The target is an XRE-family helix-turn-helix transcriptional regulator from Bacillaceae, or possibly one domain of it.

Target sequence: MKPNPQLLFELGNQFKRHRIHQGATQKKIADKANIEVSYLSDIERGLKNPTYDVLVRISRALGTTFFTISKAVEDEVFHNDKRK

Starting antibody Fv, numbered sequentially along each chain: VH: QVQLTESGPGLVAPSQSLSITCTVSGFSRTIYYVHWVRQPPGKGLEWLVVIEFGGKEYYNSALKSRLSISKDNSKSQVFLKMNSLQTDDTAMYYCARRLSMQYWGQGTTLTVSS VL: DIELTQSPATLSVTPGDSVSLSCRASQSIFYFLHWYQQKSHESPRLLIKYATNSLSGIPSRFSGSGSGTDFTLSINSVETEDFGMYFCQQDVPFTYTFGGGTKLEIK

Computed backbone of the complex, before any changes:
């Protein structure tokens, strides 16, 4: 099964939103999460499908949980009732 | 199917307080991002406040001293309270769901008049 | 706070015309810009999220473009049901701001 592009895009958006909110650079967050800056950049752009461990480390580096992140992602991507 | 319904008092005197309720249906009991937005007659939209899944609240800075938001997940309800109402608080009040506000209620009118 | 300036305030057109509505942010909001339509006596309707992503069920004549500070909503060949108000909204977290709106009206 191929990665869902909408899921990866919204996941990257959620990470980017939280990082921008606290005024942090990609380098600061990547260092706290013990990952390469370029890897975080790719994740924020929806270009990578990170492992669960990486998702948790990034979330904690952002001062939140992957539980909160994943709920926001699923709410935006999968629970999509149209008004009609 | 996601539906939102606002309910409120309709008419309130100046200096009084507003309490309005947003009931969210067609979704799990857990409340995700719910916004309050108002629209004075003939004017544009003004965002007021959001409450997120984890219970964090973010307020319009100009109105923060007068606003509070809370939720009751067991009833799928979100509550807006606003103090010290004035006539320029007269508006349609909407609740909206999701970060990008995809789902909107029909709105409830508040008139602040003596 | 981030301000959004929409122009023009009013746009008078004949059905079949193609139009562009502008939204300018006071500082970079990246692509965190959404477009809404509001017809008379109705709640707002989300058209475009993240500057360019049309929601399912939105007519293909609507498209969004731009990033950073300058954003455009384009309507190719306006139809009679398109008349109403259009608002842009930013959500650079977690402060949400609407633009003042553009009224699209029949000439």

All structures and binding outcomes here are computed predictions, not measurements.

## Variant 1: light P93G

Light Pro93, in CDR-L3, rests against target His21 and hydrogen bonds to it through the backbone. Within the binder, the P93G change greatly increases predicted affinity for the target.

Glycine gives up the packing but keeps the hydrogen bond. Elsewhere, light Tyr50 settles against target Arg17, and heavy Arg98 bonds to the backbone of target Phe78. Removing the rigid proline ring may let the loop, and with it the whole Fv, sit more comfortably. This becomes the baseline.

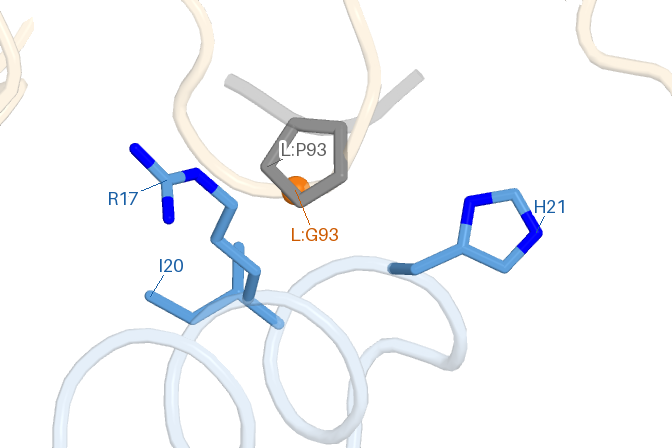
Light P93G, with the old side chain in gray, the new residue in orange, and target Arg17, Ile20 and His21 in blue. Each close-up shows one of several predicted models, with close polar atoms joined by dashes; only those that persist from model to model count as bonds in the text.

## Variant 2: heavy Y33Q, light Y50W

Heavy Tyr33 touches target Ala72. Light Tyr50 lies against target Phe9, Glu10, Asn13 and Arg17, hydrogen bonding to Glu10 and Arg17. Now, when it comes to Y33Q with Y50W, predicted binding gets much worse.

The complex cannot be modelled reliably, so the new contacts are unknown. Tryptophan is bulkier than tyrosine and lacks its hydroxyl, which could disrupt that site, but losing the heavy-chain ring may also matter. Neither mutation is kept.

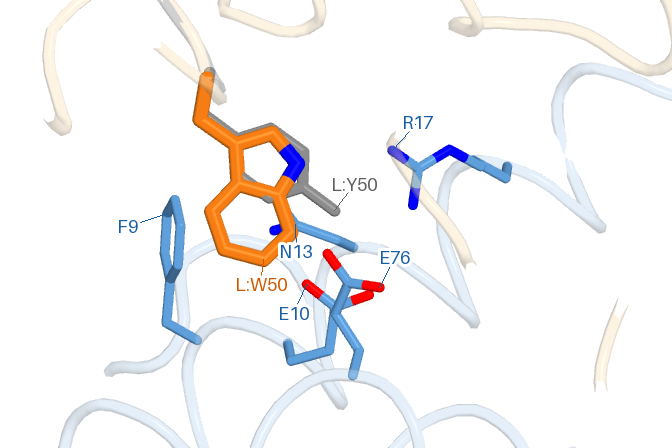
Light Y50W laid onto the earlier design's pose, with target Phe9, Glu10, Asn13 and Arg17.

## Variant 3: heavy R97K, light Y31N

Heavy Arg97 forms a salt bridge with target Asp75, while light Tyr31 leans on target Phe9 and Asn13 and hydrogen bonds to the latter. Predicted binding after R97K and Y31N: about the same, tentatively.

Both replacements only graze their former partners, and heavy Arg98 loses its bond to target Phe78. The contacts don't explain why these losses cost so little. The baseline stays.

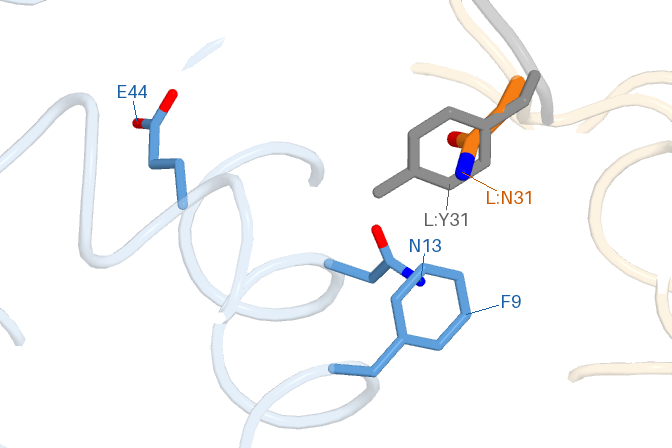
Light Y31N with target Phe9, Asn13 and Glu44.

## Variant 4: heavy F53Y

Heavy Phe53, in CDR-H2, sits against target Phe67 and Lys71. The F53Y change does not appreciably alter predicted affinity.

Tyrosine touches the same residues, and its hydroxyl finds no target partner, so it seems to add little. Elsewhere, heavy Arg98 trades its contacts with target Glu76 for a salt bridge to Asp75. The mutation is not carried forward.

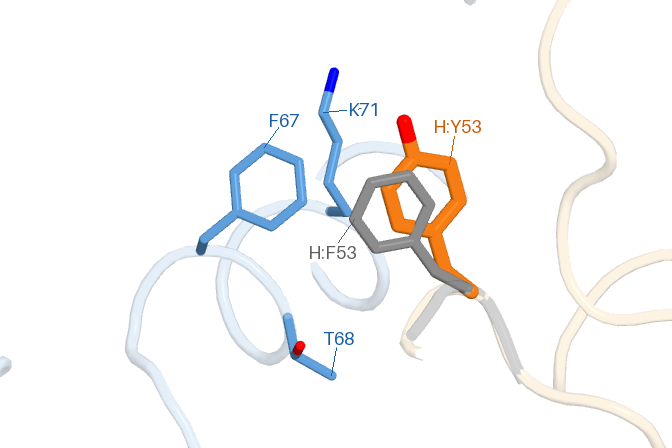
Heavy F53Y with target Phe67, Thr68 and Lys71.

## Variant 5: light D91Y

Light Asp91 holds target Arg17 through a salt bridge and a backbone hydrogen bond. When it comes to D91Y, modelled binding gets worse.

Tyrosine lies against the arginine but cannot balance its charge. Target Arg17 now bonds to light Gly93 and Tyr96 and leaves light Tyr50, while light Gly93 lets go of target His21. These neutral partners are probably a poor substitute for a carboxylate, and the baseline keeps its aspartate.

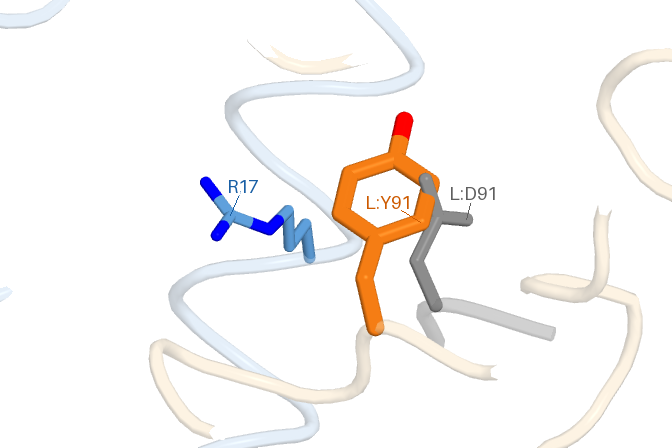
Light D91Y with target Arg17.

## Variant 6: light Y31L

Light Tyr31 covers target Phe9 and Asn13, with a hydrogen bond to Asn13. Expected binding after Y31L: reduced, tentatively.

Leucine makes no lasting target contact and is dropped. Since asparagine was tolerated here alongside heavy R97K, losing the ring is unlikely to be the whole story. The position may prefer a side chain with a polar group.

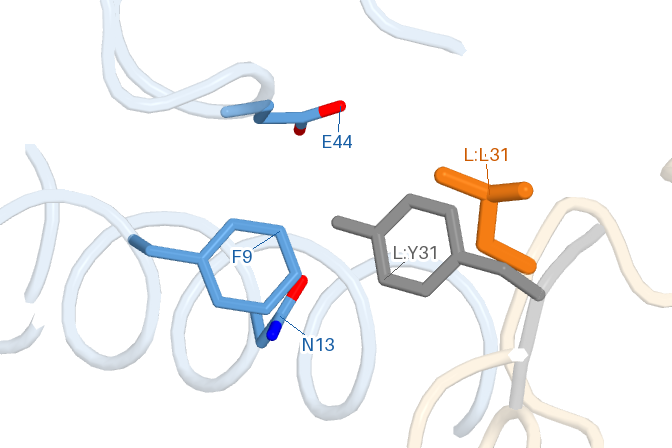
Light Y31L with target Phe9, Asn13 and Glu44.

## Variant 7: heavy Y32S, heavy Y58F

Heavy Tyr32 contacts target Lys71 and Asp75, and heavy Tyr58 contacts target His21. Together, Y32S and Y58F leave predicted affinity about where it was.

Phenylalanine preserves the histidine contact. Serine still touches target Lys71 and now hydrogen bonds to Asp75, but heavy Arg97 loses its salt bridge and heavy Arg98 releases target Glu76. Gains and losses may cancel, and the pair is not adopted.

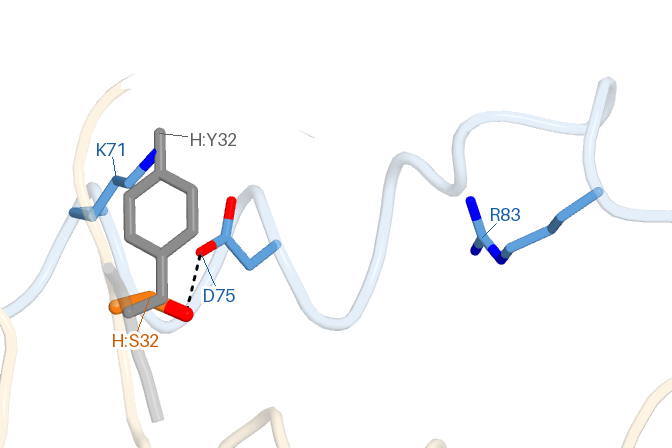
Heavy Y32S with target Lys71, Asp75 and Arg83.

## Variant 8: heavy S28R, light G93K

Heavy Ser28 just brushes target Arg83, and the backbone of light Gly93 bonds to target His21. With S28R and G93K, computed binding gets worse.

Heavy Arg28 puts a positive charge near target Arg83. Light Lys93 lies along target Ile20 and His21 without the backbone bond. Repulsion, the missing bond or both could be responsible, and neither mutation stays.

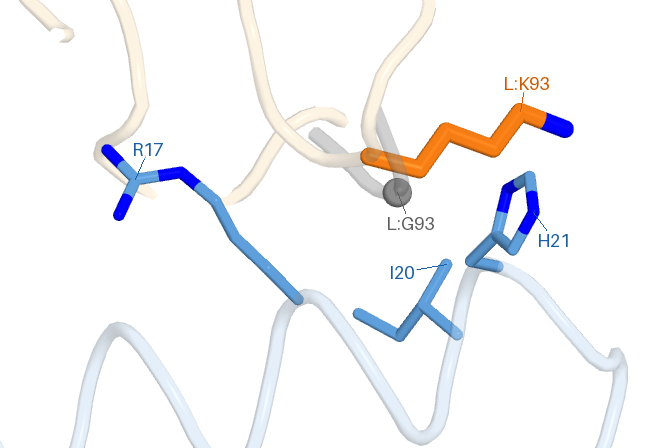
Light G93K with target Arg17, Ile20 and His21.

## Variant 9: light Y31L, light G93R

Light Tyr31 engages target Phe9 and Asn13, while light Gly93 bonds to target His21. Predicted binding after Y31L and G93R: sharply reduced, tentatively.

Leucine again finds no stable partner, and arginine touches target Ile20 instead of bonding to His21. Heavy Tyr58 also leaves that histidine, and light Tyr50 leaves target Arg17. The drop exceeds that of Y31L alone, suggesting that a long, positive side chain at light 93 adds its own penalty. Both are discarded.

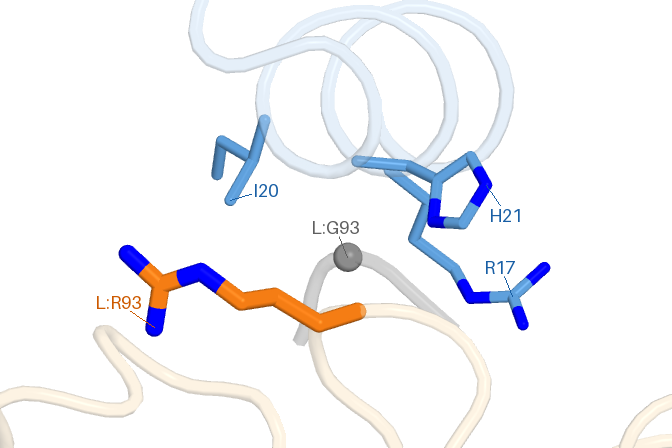
Light G93R with target Arg17, Ile20 and His21.

## Variant 10: heavy F53A, heavy R97K

Heavy Phe53 rests on target Phe67 and Lys71, and heavy Arg97 pairs with target Asp75. Within the binder, the F53A and R97K changes hardly alter predicted affinity.

Alanine touches target Lys71 and Ala72, and this time lysine preserves the salt bridge. The aromatic ring at heavy 53 therefore looks dispensable. The baseline is unchanged.

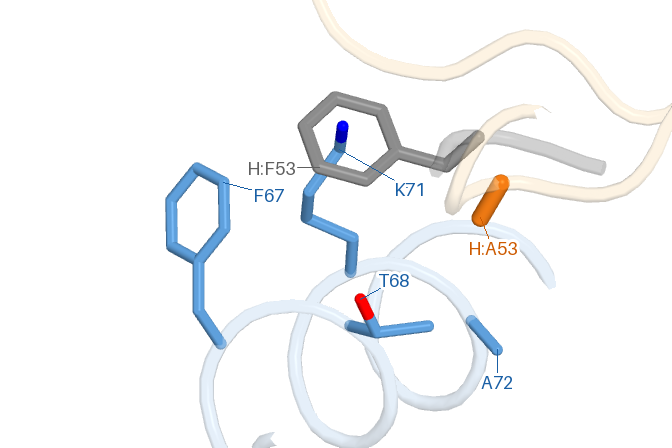
Heavy F53A with target Phe67, Thr68, Lys71 and Ala72.

## Variant 11: light F32N

Light Phe32 spans target Asn13, Lys16 and Arg17 on one helix face. Now, when it comes to F32N, predicted binding gets worse.

Asparagine hydrogen bonds to target Asn13 and Lys16, while neighbouring light Tyr31 abandons Asn13 for the backbone of target Glu44. The new bonds apparently cannot replace a ring lying over the hydrocarbon stems of lysine and arginine. Phenylalanine stays.

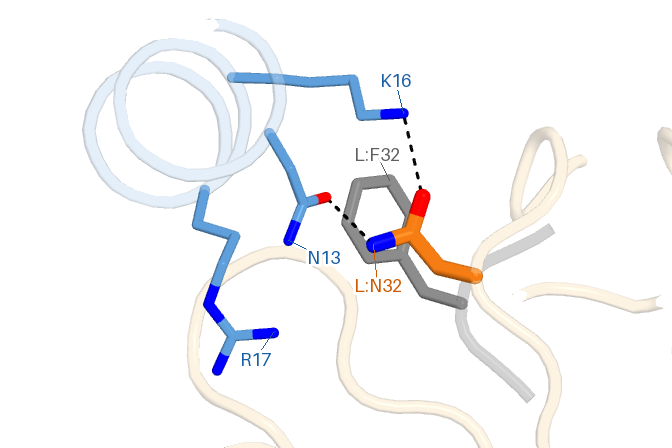
Light F32N with target Asn13, Lys16 and Arg17.

## Variant 12: light G93N

Light Gly93 offers only its backbone bond to target His21. Modelled binding after G93N: essentially unchanged, tentatively.

Asparagine rests against that histidine, and its backbone bonds to target Arg17 instead. Like glycine, it can adopt backbone angles closed to proline, which may be why both suit this loop. The baseline retains glycine.

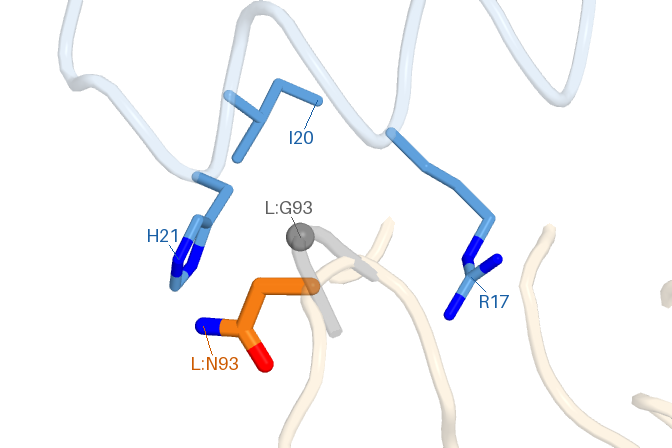
Light G93N with target Arg17, Ile20 and His21.

## Variant 13: heavy G26W

Heavy Gly26 makes only glancing contact with target Lys82. The G26W change has little effect on predicted affinity.

Tryptophan forms no persistent contact, probably because this edge of the interface offers nowhere to bury a large ring. It is not kept.

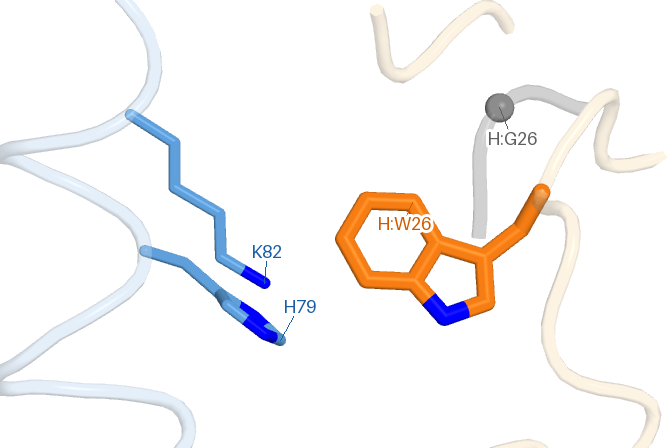
Heavy G26W with target His79 and Lys82.

## Variant 14: heavy S28D, light N53R

Heavy Ser28 and light Asn53 scarcely reach target Arg83 and Phe9, respectively. When it comes to S28D with N53R, predicted binding gets better.

Light Arg53 now packs against target Phe9, heavy Arg98 gains a salt bridge to target Asp75 while releasing Glu76, and heavy Leu99 reaches target Gln14. The added packing may outweigh having heavy Asp28 near the like-charged target Asp75, though neither mutation can be credited alone. Both enter the baseline.

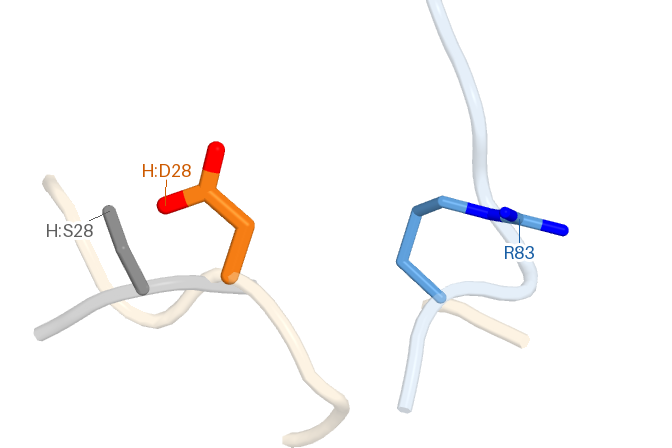
Heavy S28D with target Arg83.

## Variant 15: heavy Y32S

In this baseline, heavy Tyr32 still lies against target Lys71 and Asp75. Expected binding after Y32S alone: improved, tentatively.

Serine keeps the lysine contact, heavy Thr30 joins it there, and heavy Leu99 packs against target Glu76. A smaller residue may let the loops settle closer, despite the loss of heavy Arg97's salt bridge. The neutral result in variant 7 could reflect either the accompanying heavy Y58F or the earlier baseline. Y32S is carried forward.

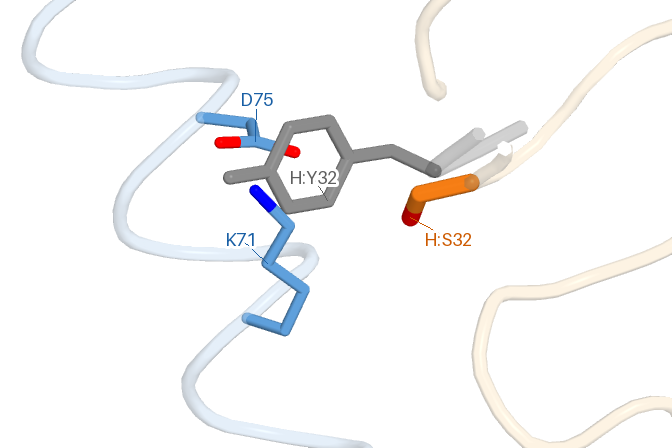
Heavy Y32S with target Lys71 and Asp75.

## Variant 16: heavy L99I, light F94L

Heavy Leu99 nestles among target Gln14, Ala72 and Glu76, with a backbone bond to Glu76. Light Phe94 contacts target Arg17, His18 and His21. Together, the L99I and F94L changes increase predicted affinity.

Both replacements keep the same partners. Elsewhere, heavy Thr30 hydrogen bonds to target Lys71, heavy Arg98 bonds to the backbone of target Asp75, and heavy Phe27 meets target Lys82. A better shape fit is plausible, but the contacts don't say which mutation provides it. Both join the baseline.

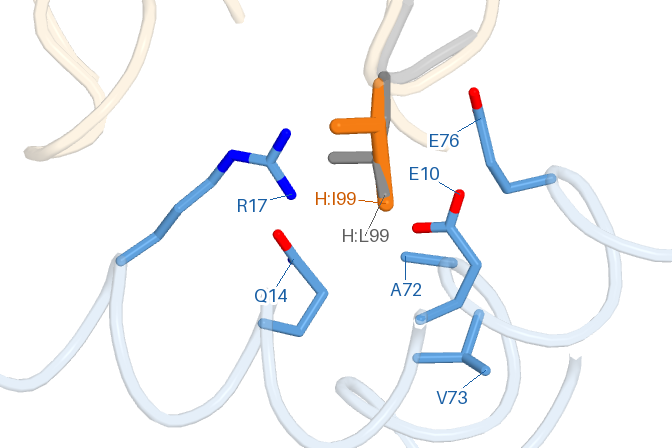
Heavy L99I with target Gln14, Ala72, Glu76 and their neighbours.

## Variant 17: heavy I99L, light V92L

Heavy Ile99 contacts target Gln14, Ala72 and Glu76, while light Val92 skims target Lys16, Arg17 and Ile20. With I99L and V92L, computed binding stays about where it was.

Heavy Leu99 keeps the same contacts. Light Leu92 gains target Ile20 as light Phe30 loses it, and light Asp91 loses its backbone bond to target Arg17. This looks like an exchange with no net benefit, and neither mutation is kept.

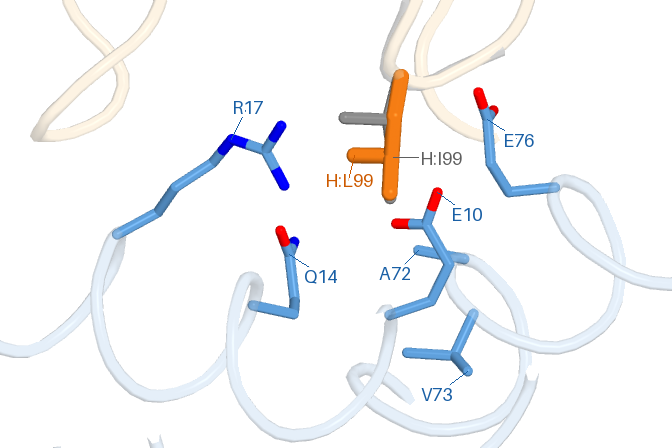
Heavy I99L with target Gln14, Ala72, Glu76 and their neighbours.

## Variant 18: heavy D28S, heavy R97W

Heavy Asp28 now forms a salt bridge with target Lys71 while remaining near Asp75, and heavy Arg97 has no regular target partner. Predicted binding after D28S and R97W: about the same, tentatively.

Serine removes both the attraction and the repulsion. Tryptophan lies against target Asp75 and His79, while heavy Arg98 shifts its packing to target Glu76. These effects may balance, and the baseline stands.

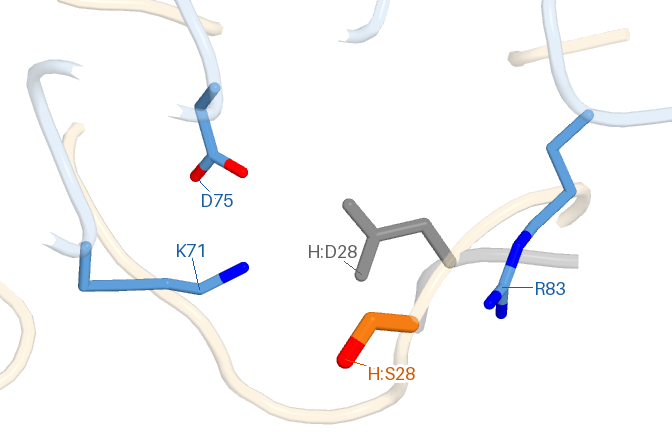
Heavy D28S with target Lys71, Asp75 and Arg83.

## What the predictions favor

The best design carries heavy S28D, Y32S and L99I with light N53R, P93G and F94L. It is predicted to bind far better than the starting Fv, through a confidently modelled interface.

Final sequence: VH: QVQLTESGPGLVAPSQSLSITCTVSGFDRTISYVHWVRQPPGKGLEWLVVIEFGGKEYYNSALKSRLSISKDNSKSQVFLKMNSLQTDDTAMYYCARRISMQYWGQGTTLTVSS VL: DIELTQSPATLSVTPGDSVSLSCRASQSIFYFLHWYQQKSHESPRLLIKYATRSLSGIPSRFSGSGSGTDFTLSINSVETEDFGMYFCQQDVGLTYTFGGGTKLEIK

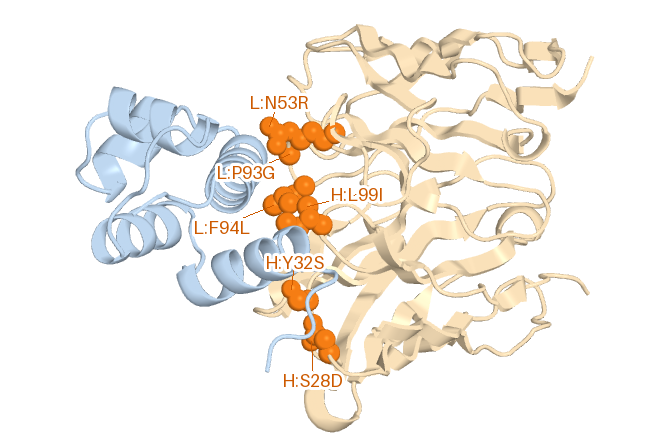
The whole final complex, with the target in pale blue, the binder in pale orange and side chains that differ from the start as orange spheres.

The clearest preferences lie where the light chain meets the target helix running from Phe9 to His21. The predictions favor a carboxylate at light 91 to pair with target Arg17, an aromatic ring at light 32, and a polar group at light 31. Light Tyr50 also looks worth preserving, although it was never changed alone. Light 93 does best with glycine or asparagine, whose backbones can bond to the helix.

The heavy chain mainly covers target Phe67 to Glu76 and seems more tolerant, particularly at heavy 53 and 97. Here the models favor a small serine at heavy 32, at least in the later baseline. In the final complex, heavy Asp28 and Thr30 hold target Lys71, heavy Arg98 pairs with target Asp75, and heavy Ile99 supplies aliphatic packing. Heavy Ser100 and light Lys49 give target Glu76 polar and positive partners. The gains from heavy S28D with light N53R, and heavy L99I with light F94L, are supported only as pairs.

The predictions argue against tyrosine at light 91, asparagine at light 32, leucine at light 31, and proline or, less certainly, long positive side chains at light 93. They also strongly disfavor combining heavy Y33Q with light Y50W.